The target is a HAD superfamily hydrolase (TIGR01549 family) from Bacillales.

Target sequence: MAGIRAIIFDFDGTLFQTEQLAIPSFIKTFEQLKKDGYFIPILPSKQKMLGVIGMTLEKIWKELLPNLSKEAHEKANRYMLENELKGVKNGLGSLYPKVKETLKVLKESGYLLFIASNGLEFYVKNLANTFDIDHLFAQIYTAGEHQTKSKVDLVAKILKDYGIERAVMVGDRSSDIEAGKVNNLPTIGCDFGFADDHELIGADIKIQSFDQLPHAIHQIL

Starting minibinder sequence: SLEELKEVYEKLFRLASEFKRFAREGDSDKAKKAKRKEDEEYEEFEEEERKNKDDDDDDEDEKKMVFVIIFLYEMAEKKYKKYINN

The predicted pose of the binder on its target:
Amino acid sequence: MAGIRAIIFDFDGTLFQTEQLAIPSFIKTFEQLKKDGYFIPILPSKQKMLGVIGMTLEKIWKELLPNLSKEAHEKANRYMLENELKGVKNGLGSLYPKVKETLKVLKESGYLLFIASNGLEFYVKNLANTFDIDHLFAQIYTAGEHQTKSKVDLVAKILKDYGIERAVMVGDRSSDIEAGKVNNLPTIGCDFGFADDHELIGADIKIQSFDQLPHAIHQIL
Amino acid sequence: SLEELKEVYEKLFRLASEFKRFAREGDSDKAKKAKRKEDEEYEEFEEEERKNKDDDDDDEDEKKMVFVIIFLYEMAEKKYKKYINN
């Protein structure tokens, strides 16, 4: 009959309103590093913090704390993860509207659903579990878990591992659009979050809310 | 070790997911069984961590894994409490 059809999602800024969690968590992380004795005379701006959401942690700290040592960046990794998880426990962060309902519709329509994220395995998996969407995905792929340096490679691995014949890449950043394009996939840009509009240049379709996704996928597949 | 902590995390994550699945399906017996297995695994983890409490040689990755395991279990406890109370 029909071959395997898949939808590959970014997590941060696509499924999850990450800025609601990450901004307070960054600030607490900087405060902890200052208490440890590291020199941070001027905190990174909110705009700079928003700009790094969705990068690998290595790139995040090179961007936000370029003058600090690798040892400091490793502490930042731990502090940030702890602060994000504490934040979730205390009610920070939420899925975008209609995410859970829409994912259910897509799964019931016969699509395999995947997450491809540059985030830490434990961050992405724990949040997906906490918000009760993890069971809707065939698999969650993260850069660190699969030893990849780019979302392009992560998407390619999903396609190979599952023998996927047709797929669409859904995301909110230029790296998501690139990952889809390089893998010869149609791309849907999520134009409802904190990323600049320019990041979606090249997307085949843009959506203004997550519940528009089933219609957009029907147009593109 | 980091590898052992990752194995504990994976097992707890699977058991928490099984609990949620069986609860959604209305299979109370299987849901409660998954929860009991999760509690047993977590108790073993706690005992092992208590034996290693004074070890200052833990690197940042091990400290992260310990925290992640505790968080996972705490969130699973919240879901279970809601399940038995509703």
């Amino acid at each position: 009959m029909a071959g395997i059809r898949a939808i590959i999602f970014d997590f941060d800024g696509t499924l999850f309103q990450t800025e609601q969690l990450a901004i307070p968590s960054f600030i607490k992380t900087f405060e902890q590093l200052k208490k440890d004795g590291y020199f941070i005379p001027i905190l990174p701006s909110k705009q700079k913090m928003l700009g790094v959401i969705g990068m690998t942690l290595e790139k995040i700290w090179k961007e936000l704390l370029p003058n600090l040592s690798k040892e400091a960046h490793e502490k930042a990794n731990r502090y940030m993860l702890e602060n994000e998880l504490k934040g979730v426990k205390n009610g920070l962060g939420s899925l975008y509207p209609k995410v859970k309902e829409t994912l259910k519709v897509l799964k019931e329509s016969g699509y395999l659903l995947f997450i491809a994220s540059n985030g830490l395995e434990f961050y992405v998996k724990n949040l997906a579990n906490t918000f009760d969407i993890d069971h809707l995905f065939a698999q969650i792929y993260t850069a660190g878990e699969h030893q990849t340096k780019s979302k392009v490679d992560l998407v390619a691995k999903i396609l190979k591992d599952y023998g996927i014949e047709r797929a669409v890449m859904v995301g909110d950043r230029s790296s998501d659009i690139e990952a889809g394009k390089v893998n010869n996939l149609p791309t849907i840009g999520c134009d409802f979050g904190f990323a600049d509009d320019h990041e979606l240049i090249g997307a085949d379709i843009k959506i203004q809310s997550f519940d528009q996704l089933p219609h957009a996928i029907h147009q593109i597949l | 070790s980091l590898e052992e902590l990752k194995e504990v995390y994976e097992k707890l994550f699977r058991l928490a997911s099984e609990f949620k699945r069986f609860a959604r399906e209305g299979d109370s017996d299987k849901a409660k069984k998954a929860k009991r297995k999760e509690d047993e695994e977590y108790e073993e983890f706690e005992e092992e961590e208590r034996k290693n409490k004074d070890d200052d040689d833990d690197d940042e990755d091990e400290k992260k894994m310990v925290f992640v395991i505790i968080f996972l279990y705490e969130m699973a406890e919240k879901k279970y409490k809601k399940y038995i109370n509703n």

Nothing was measured at the bench; all structures and effects on binding are a model's predictions.

The first variant changed the binder's Lys64, which lay against the target's Arg78 and Leu81, to Asn. Predicted binding decreased, so the starting design remained the parent sequence. Asn kept both neighbors, but its short polar side chain probably covered them less well than lysine's long carbon stem.

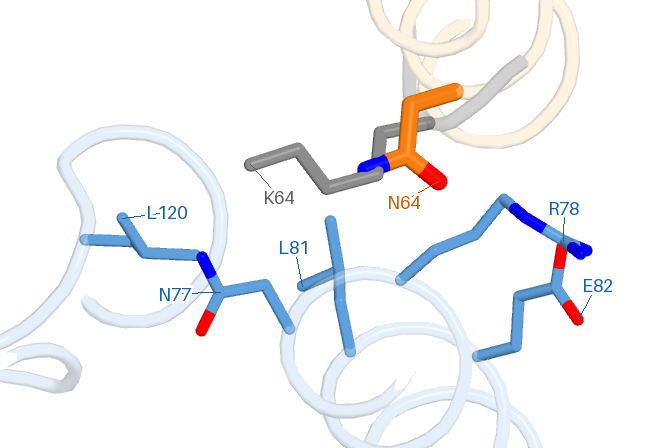
Lys64 (gray) to Asn (orange), with target residues including Arg78 and Leu81 in blue. Throughout, dashed lines are the polar contacts of just the one model drawn; the description keeps to bonds found in a majority of the models.

Ser17 to Pro replaced a residue in the binder's first helix that hydrogen-bonded to the target's Asp134. The expected effect was much weaker binding. The variant could not be placed reliably on the target. Proline lacks the hydroxyl and disrupts helices, and either could have mattered.

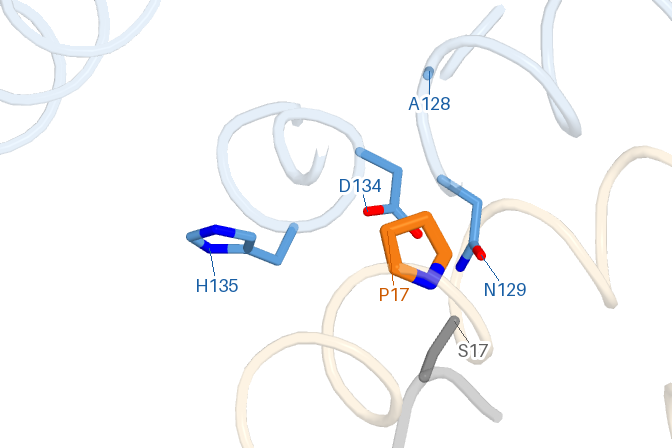
Ser17 to Pro, laid onto the parent's pose, near target Asn129 and Asp134.

Lys64 to Trp returned to the position facing target Arg78 and Leu81. According to the model, this likely diminished binding. The ring also reached target Phe122, but the binder's Glu60 and Lys63 lost contacts, suggesting that its bulk fitted awkwardly.

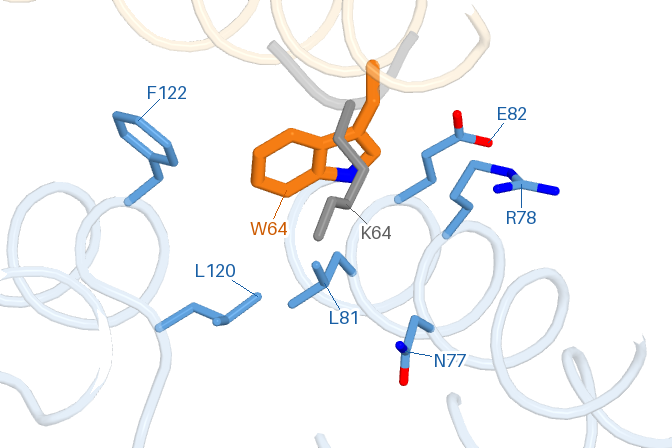
Lys64 to Trp beside target Arg78, Leu81 and Phe122.

Ser17 to Lys and Val68 to Lys together altered the partner of target Asp134 and a residue touching target Leu81 and Phe122. Computed binding fell sharply, and no dependable complex emerged. Burying a charge among hydrophobic residues at position 68 is a plausible cause, although neither mutation was tested alone.

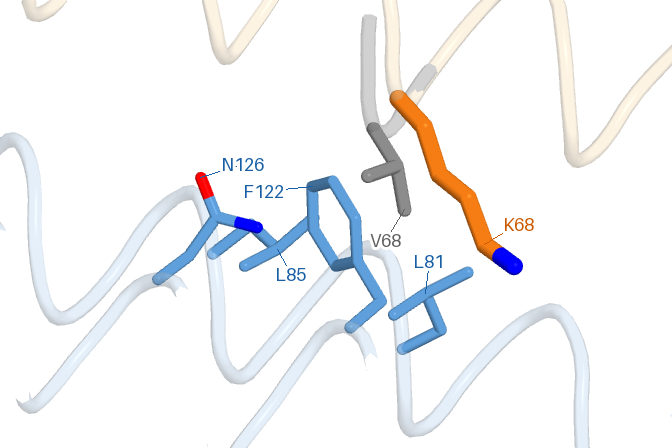
Val68 to Lys among target Leu81, Leu85, Phe122 and Asn126.

Lys64 to Ile, beside target Arg78 and Leu81, came with Phe71 to Ile, whose original ring met target Leu85 and Asn126. The predicted effect was weaker binding. Ile64 retained its neighbors, while Ile71 reached only Leu85. A short, branched side chain may have lacked reach at either site.

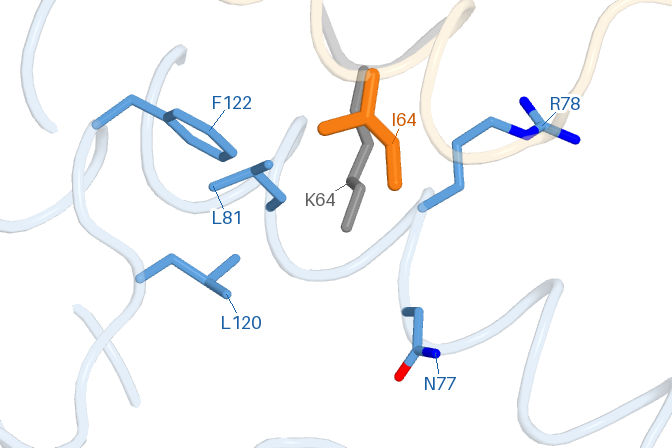
Lys64 to Ile near target Arg78, Leu81 and Leu120.

Phe67 to Asn and Phe71 to Arg replaced two rings that shared target Leu85, with Phe67 also touching Glu82 and Lys86. The model indicated greatly diminished binding and gave no trustworthy arrangement. The polar replacements probably left that leucine without a suitable hydrophobic partner.

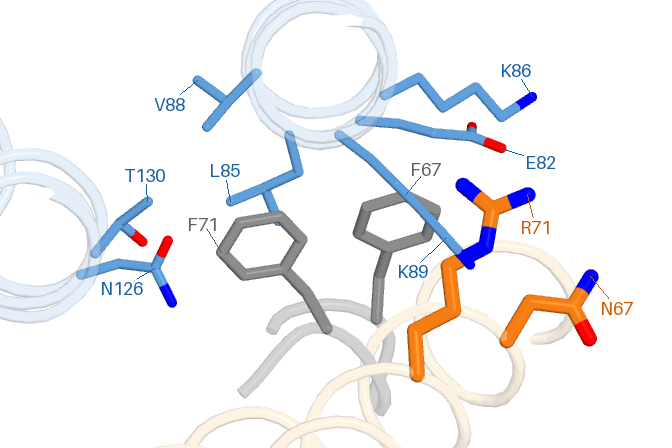
Phe67 to Asn and Phe71 to Arg around target Glu82, Leu85 and Asn126.

Glu60 to Thr was paired with Met65 to Val. The glutamate had touched target Glu74 and Lys75 and formed a salt bridge with Arg78, while the methionine met target Phe122. Predicted binding was essentially unchanged, and neither mutation was kept. Thr60 still touched Arg78 and Val65 still touched Phe122, so the salt bridge appeared dispensable in this combination.

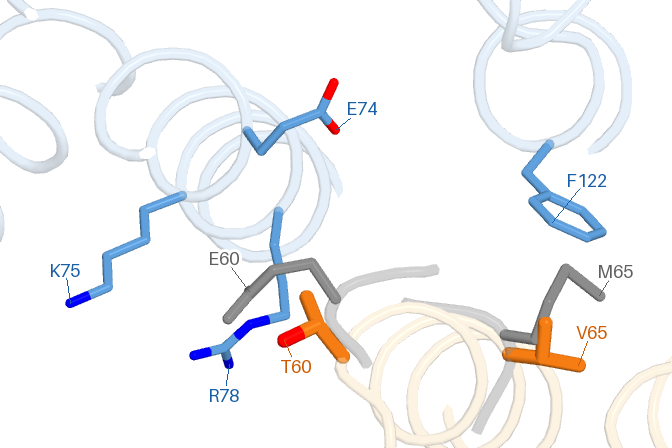
Glu60 to Thr and Met65 to Val with target Glu74, Lys75, Arg78 and Phe122.

Phe13 to Lys and Arg24 to Ala removed a ring resting on target Lys125 and Asn129 and a side chain touching target His135. Binding was expected to become far weaker, and the binder's placement was uncertain. Losing the ring while putting a positive charge beside Lys125 could explain this, though the loss of Arg24 may have contributed.

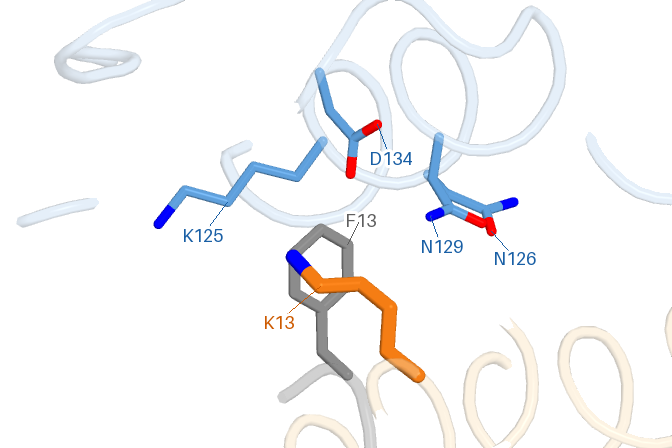
Phe13 to Lys near target Lys125, Asn129 and Asp134.

Lys78 to Asp changed a binder residue that hydrogen-bonded to the backbone of target Lys89. By the model's account, this had little effect on binding, and the parent sequence stayed. Asp only grazed Lys89, suggesting that the lost bond had been worth little, as is common where water competes.

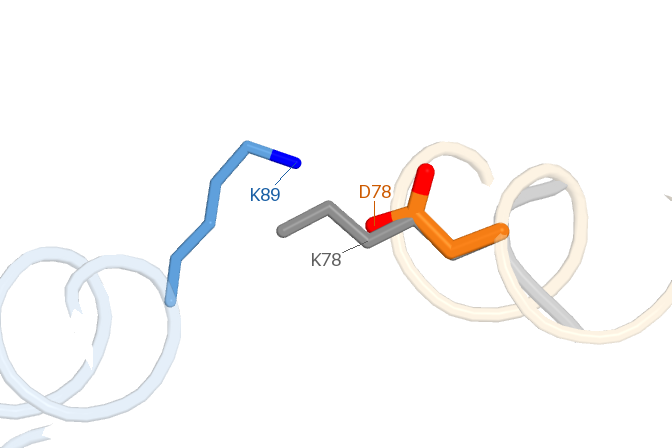
Lys78 to Asp opposite target Lys89.

Lys64 to Met again altered the contact with target Arg78 and Leu81. Predicted binding increased, and this variant became the parent sequence. Met kept both neighbors and reached target Leu120. Long, flexible and uncharged, it probably fitted this patch in a way that Asn, Ile and Trp could not. The binder's Tyr9 also gained a hydrogen bond to target Asn126, but that bond had appeared in unimproved variants too.

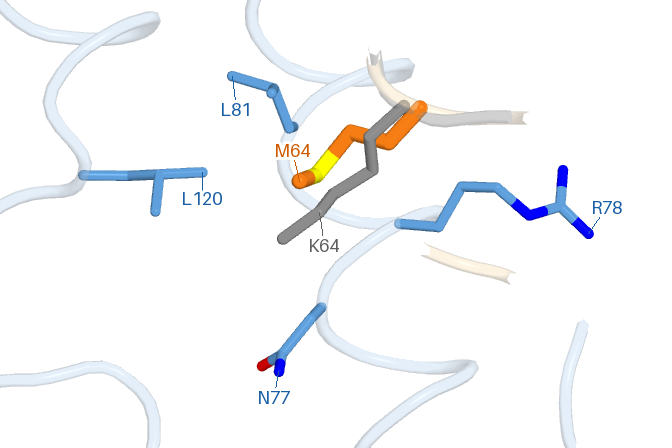
Lys64 to Met among target Asn77, Arg78, Leu81 and Leu120.

Tyr9 to Thr came with Glu60 to Asp. The tyrosine had touched target Phe122 and bonded to Asn126, while the glutamate spanned target Glu74, Lys75 and Arg78. The computed effect was much weaker binding. Thr9 retained only Phe122, and Asp60 only Arg78, including the salt bridge. Shortening both side chains apparently gave up too much contact.

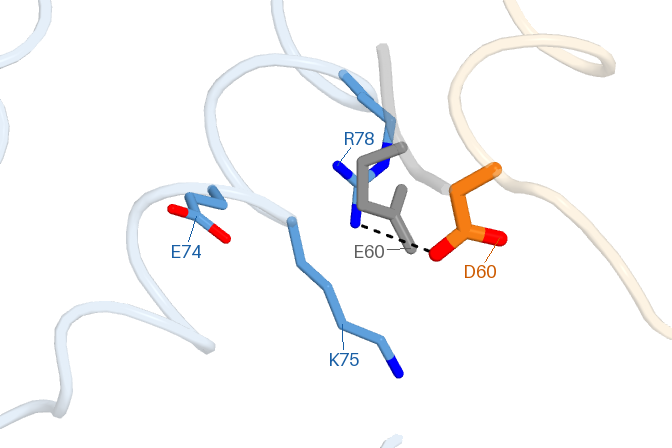
Glu60 to Asp near target Glu74, Lys75 and Arg78.

Met75 to Thr replaced a residue that merely brushed target Lys89 and Thr130. The model suggested no real effect on binding, and the mutation was not retained. Thr made similarly faint contact with target Asn129 and Thr130, consistent with a peripheral position.

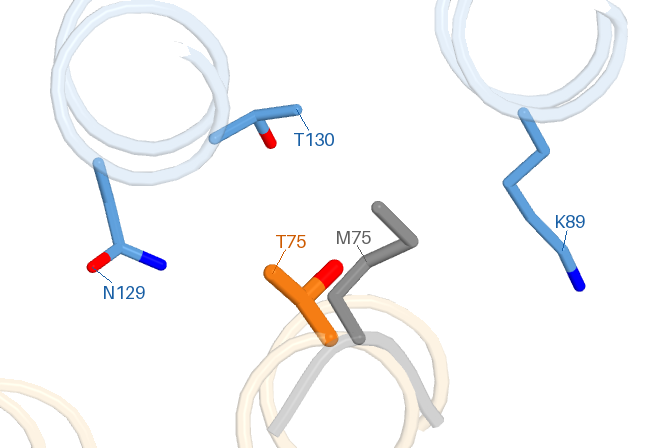
Met75 to Thr near target Lys89, Asn129 and Thr130.

Tyr9 to Thr was then made alone, removing the ring beside target Phe122 and Asn126. Predicted binding decreased. The bond to Asn126 disappeared, as did contacts from the binder's Lys6 and Val68, so a large side chain seemed useful here. The drop was smaller than for the double mutation, implying that Glu60 to Asp had added its own cost in that setting.

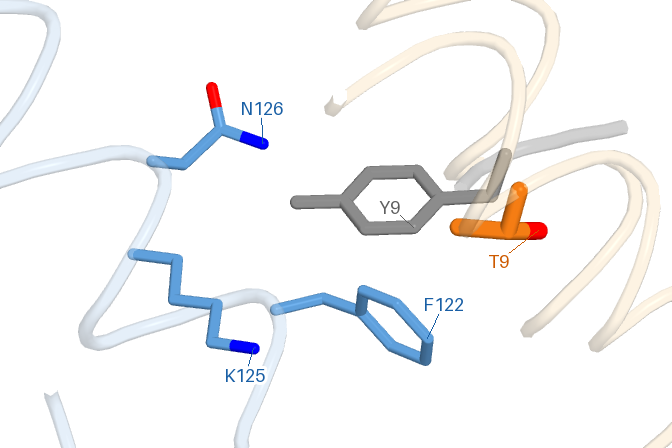
Tyr9 to Thr beside target Phe122, Lys125 and Asn126.

Tyr9 to Trp, at that same site, was combined with Val68 to Gln, where valine touched target Leu81 and Phe122. The expected effect was stronger binding, and both mutations entered the parent sequence. Trp9 preserved the tyrosine's contacts and hydrogen bond and added target Lys125. Gln68 kept valine's neighbors, reached target Tyr123, and bonded to Asn126 through both backbone and side chain. The pair probably suited a patch where aromatic rings lie beside an amide, though their separate contributions are unknown.

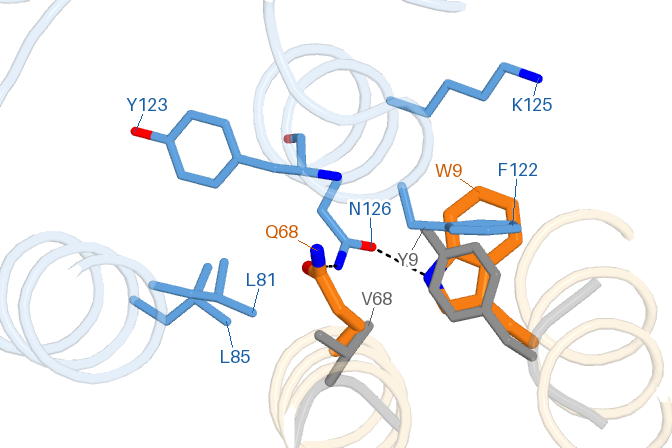
Tyr9 to Trp and Val68 to Gln around target Phe122, Tyr123, Lys125 and Asn126.

Glu38 to Met changed a second-helix residue with no stable target contact, and Phe67 to Leu replaced the ring on target Glu82, Leu85 and Lys86. According to the model, the pair likely enhanced binding, and both were carried forward. Leu67 lay against target Leu81 and Glu82, and the binder's Phe71 newly reached target Leu127. A snugger fit may have outweighed the polar bonds lost by the binder's Lys20 and Lys79. Met38 still made no lasting contact, so any contribution from it is unexplained.

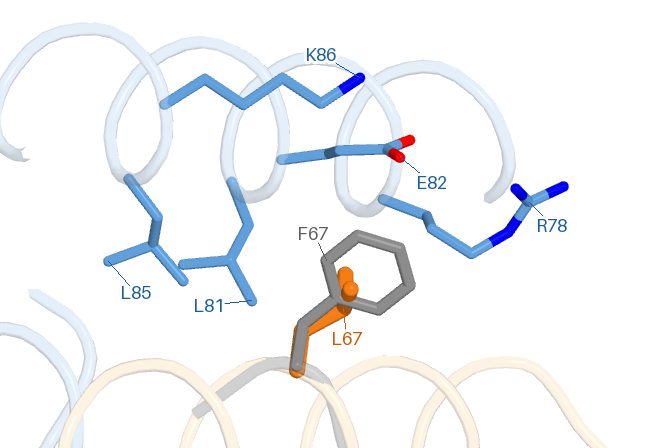
Phe67 to Leu near target Leu81, Glu82 and Leu85.

Arg24 to Thr and Gln68 to Phe altered the contact with target His135 and the amide bonded to target Asn126. Computed binding decreased. Thr24 lost touch with the target, while Phe68 kept its hydrophobic neighbors and backbone bond but lacked the side-chain bond. Extra hydrophobic bulk apparently did not make up for these losses.

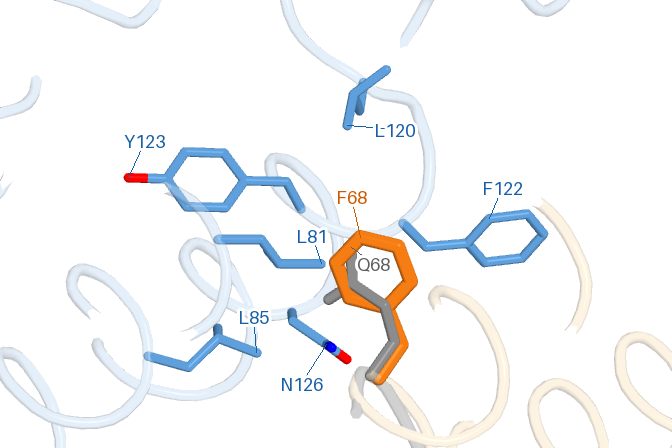
Gln68 to Phe among target Leu81, Phe122, Tyr123 and Asn126.

Leu67 to Asp, facing target Leu81 and Glu82, accompanied Gln68 to Thr, facing target Leu81, Phe122, Tyr123 and Asn126. The predicted effect was weaker binding. Asp67 gained a salt bridge with target Arg78 but sat near the negative Glu82, and Thr68 kept only Phe122 and the backbone bond. Repulsion and the loss of cover over Leu81 may both have hurt.

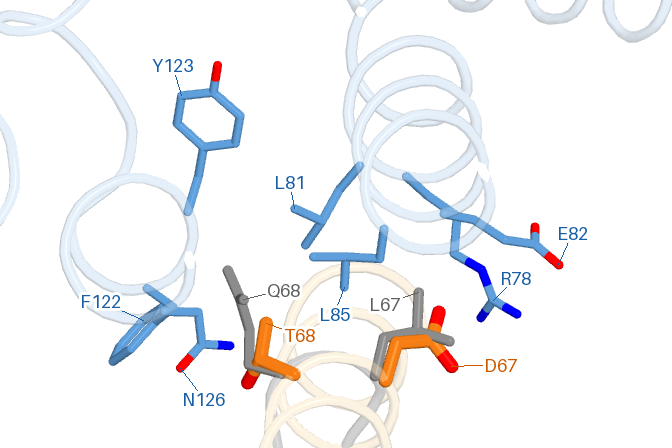
Leu67 to Asp and Gln68 to Thr near target Arg78, Leu81, Glu82 and Asn126.

Phe13 to Pro removed the ring on target Lys125, Asn129 and Asp134, while Gln68 to Asn shortened a partner of target Asn126. The model pointed to greatly diminished binding. Asn68 kept its hydrogen bonds but lost Tyr123, Pro13 made no stable contact, and the binder's Trp9 lost its bond to Asn126. Proline probably disturbed the first helix, although its effect was not isolated.

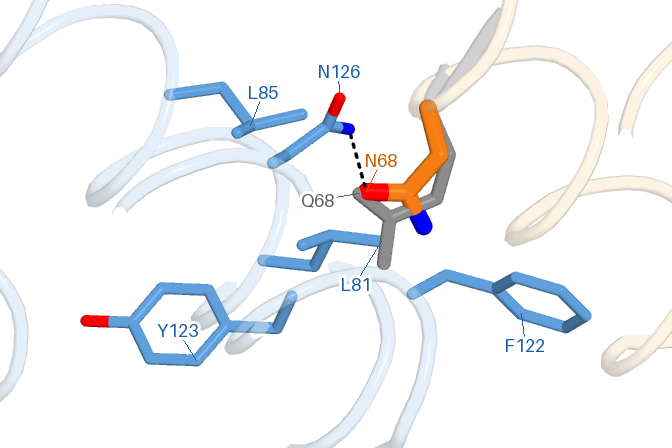
Gln68 to Asn near target Leu81, Phe122, Tyr123 and Asn126.

The best design carried Tyr9 to Trp, Glu38 to Met, Lys64 to Met, Phe67 to Leu and Val68 to Gln. It was predicted to bind far better than the start, with a confidently modelled interface.

Final sequence: SLEELKEVWEKLFRLASEFKRFAREGDSDKAKKAKRKMDEEYEEFEEEERKNKDDDDDDEDEKMMVLQIIFLYEMAEKKYKKYINN

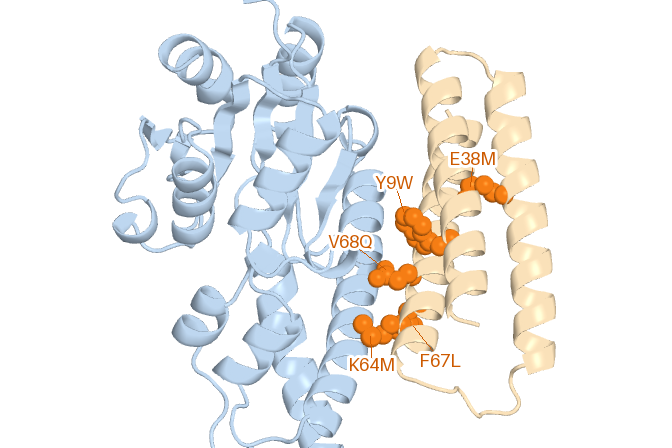
The final complex, with the target pale blue, the binder pale orange and the mutated side chains as orange spheres.

The predictions favor a binder whose first and third helices cover the target's Leu81, Leu85 and Phe122 while hydrogen-bonding to Asn126. On the binder, that means a flexible hydrophobic residue at 64 and a large aromatic hydrogen-bond donor at 9. With less certainty, since the evidence came from paired mutations, it also means Gln at 68, Leu at 67 and Phe at 13 and 71. Ser17 is worth keeping opposite target Asp134, whereas binder positions 60, 65, 75 and 78 each tolerated a substitution. The predictions argue against proline in the first helix, charges at 13, 67, 68 or 71, and short or very bulky side chains at 64.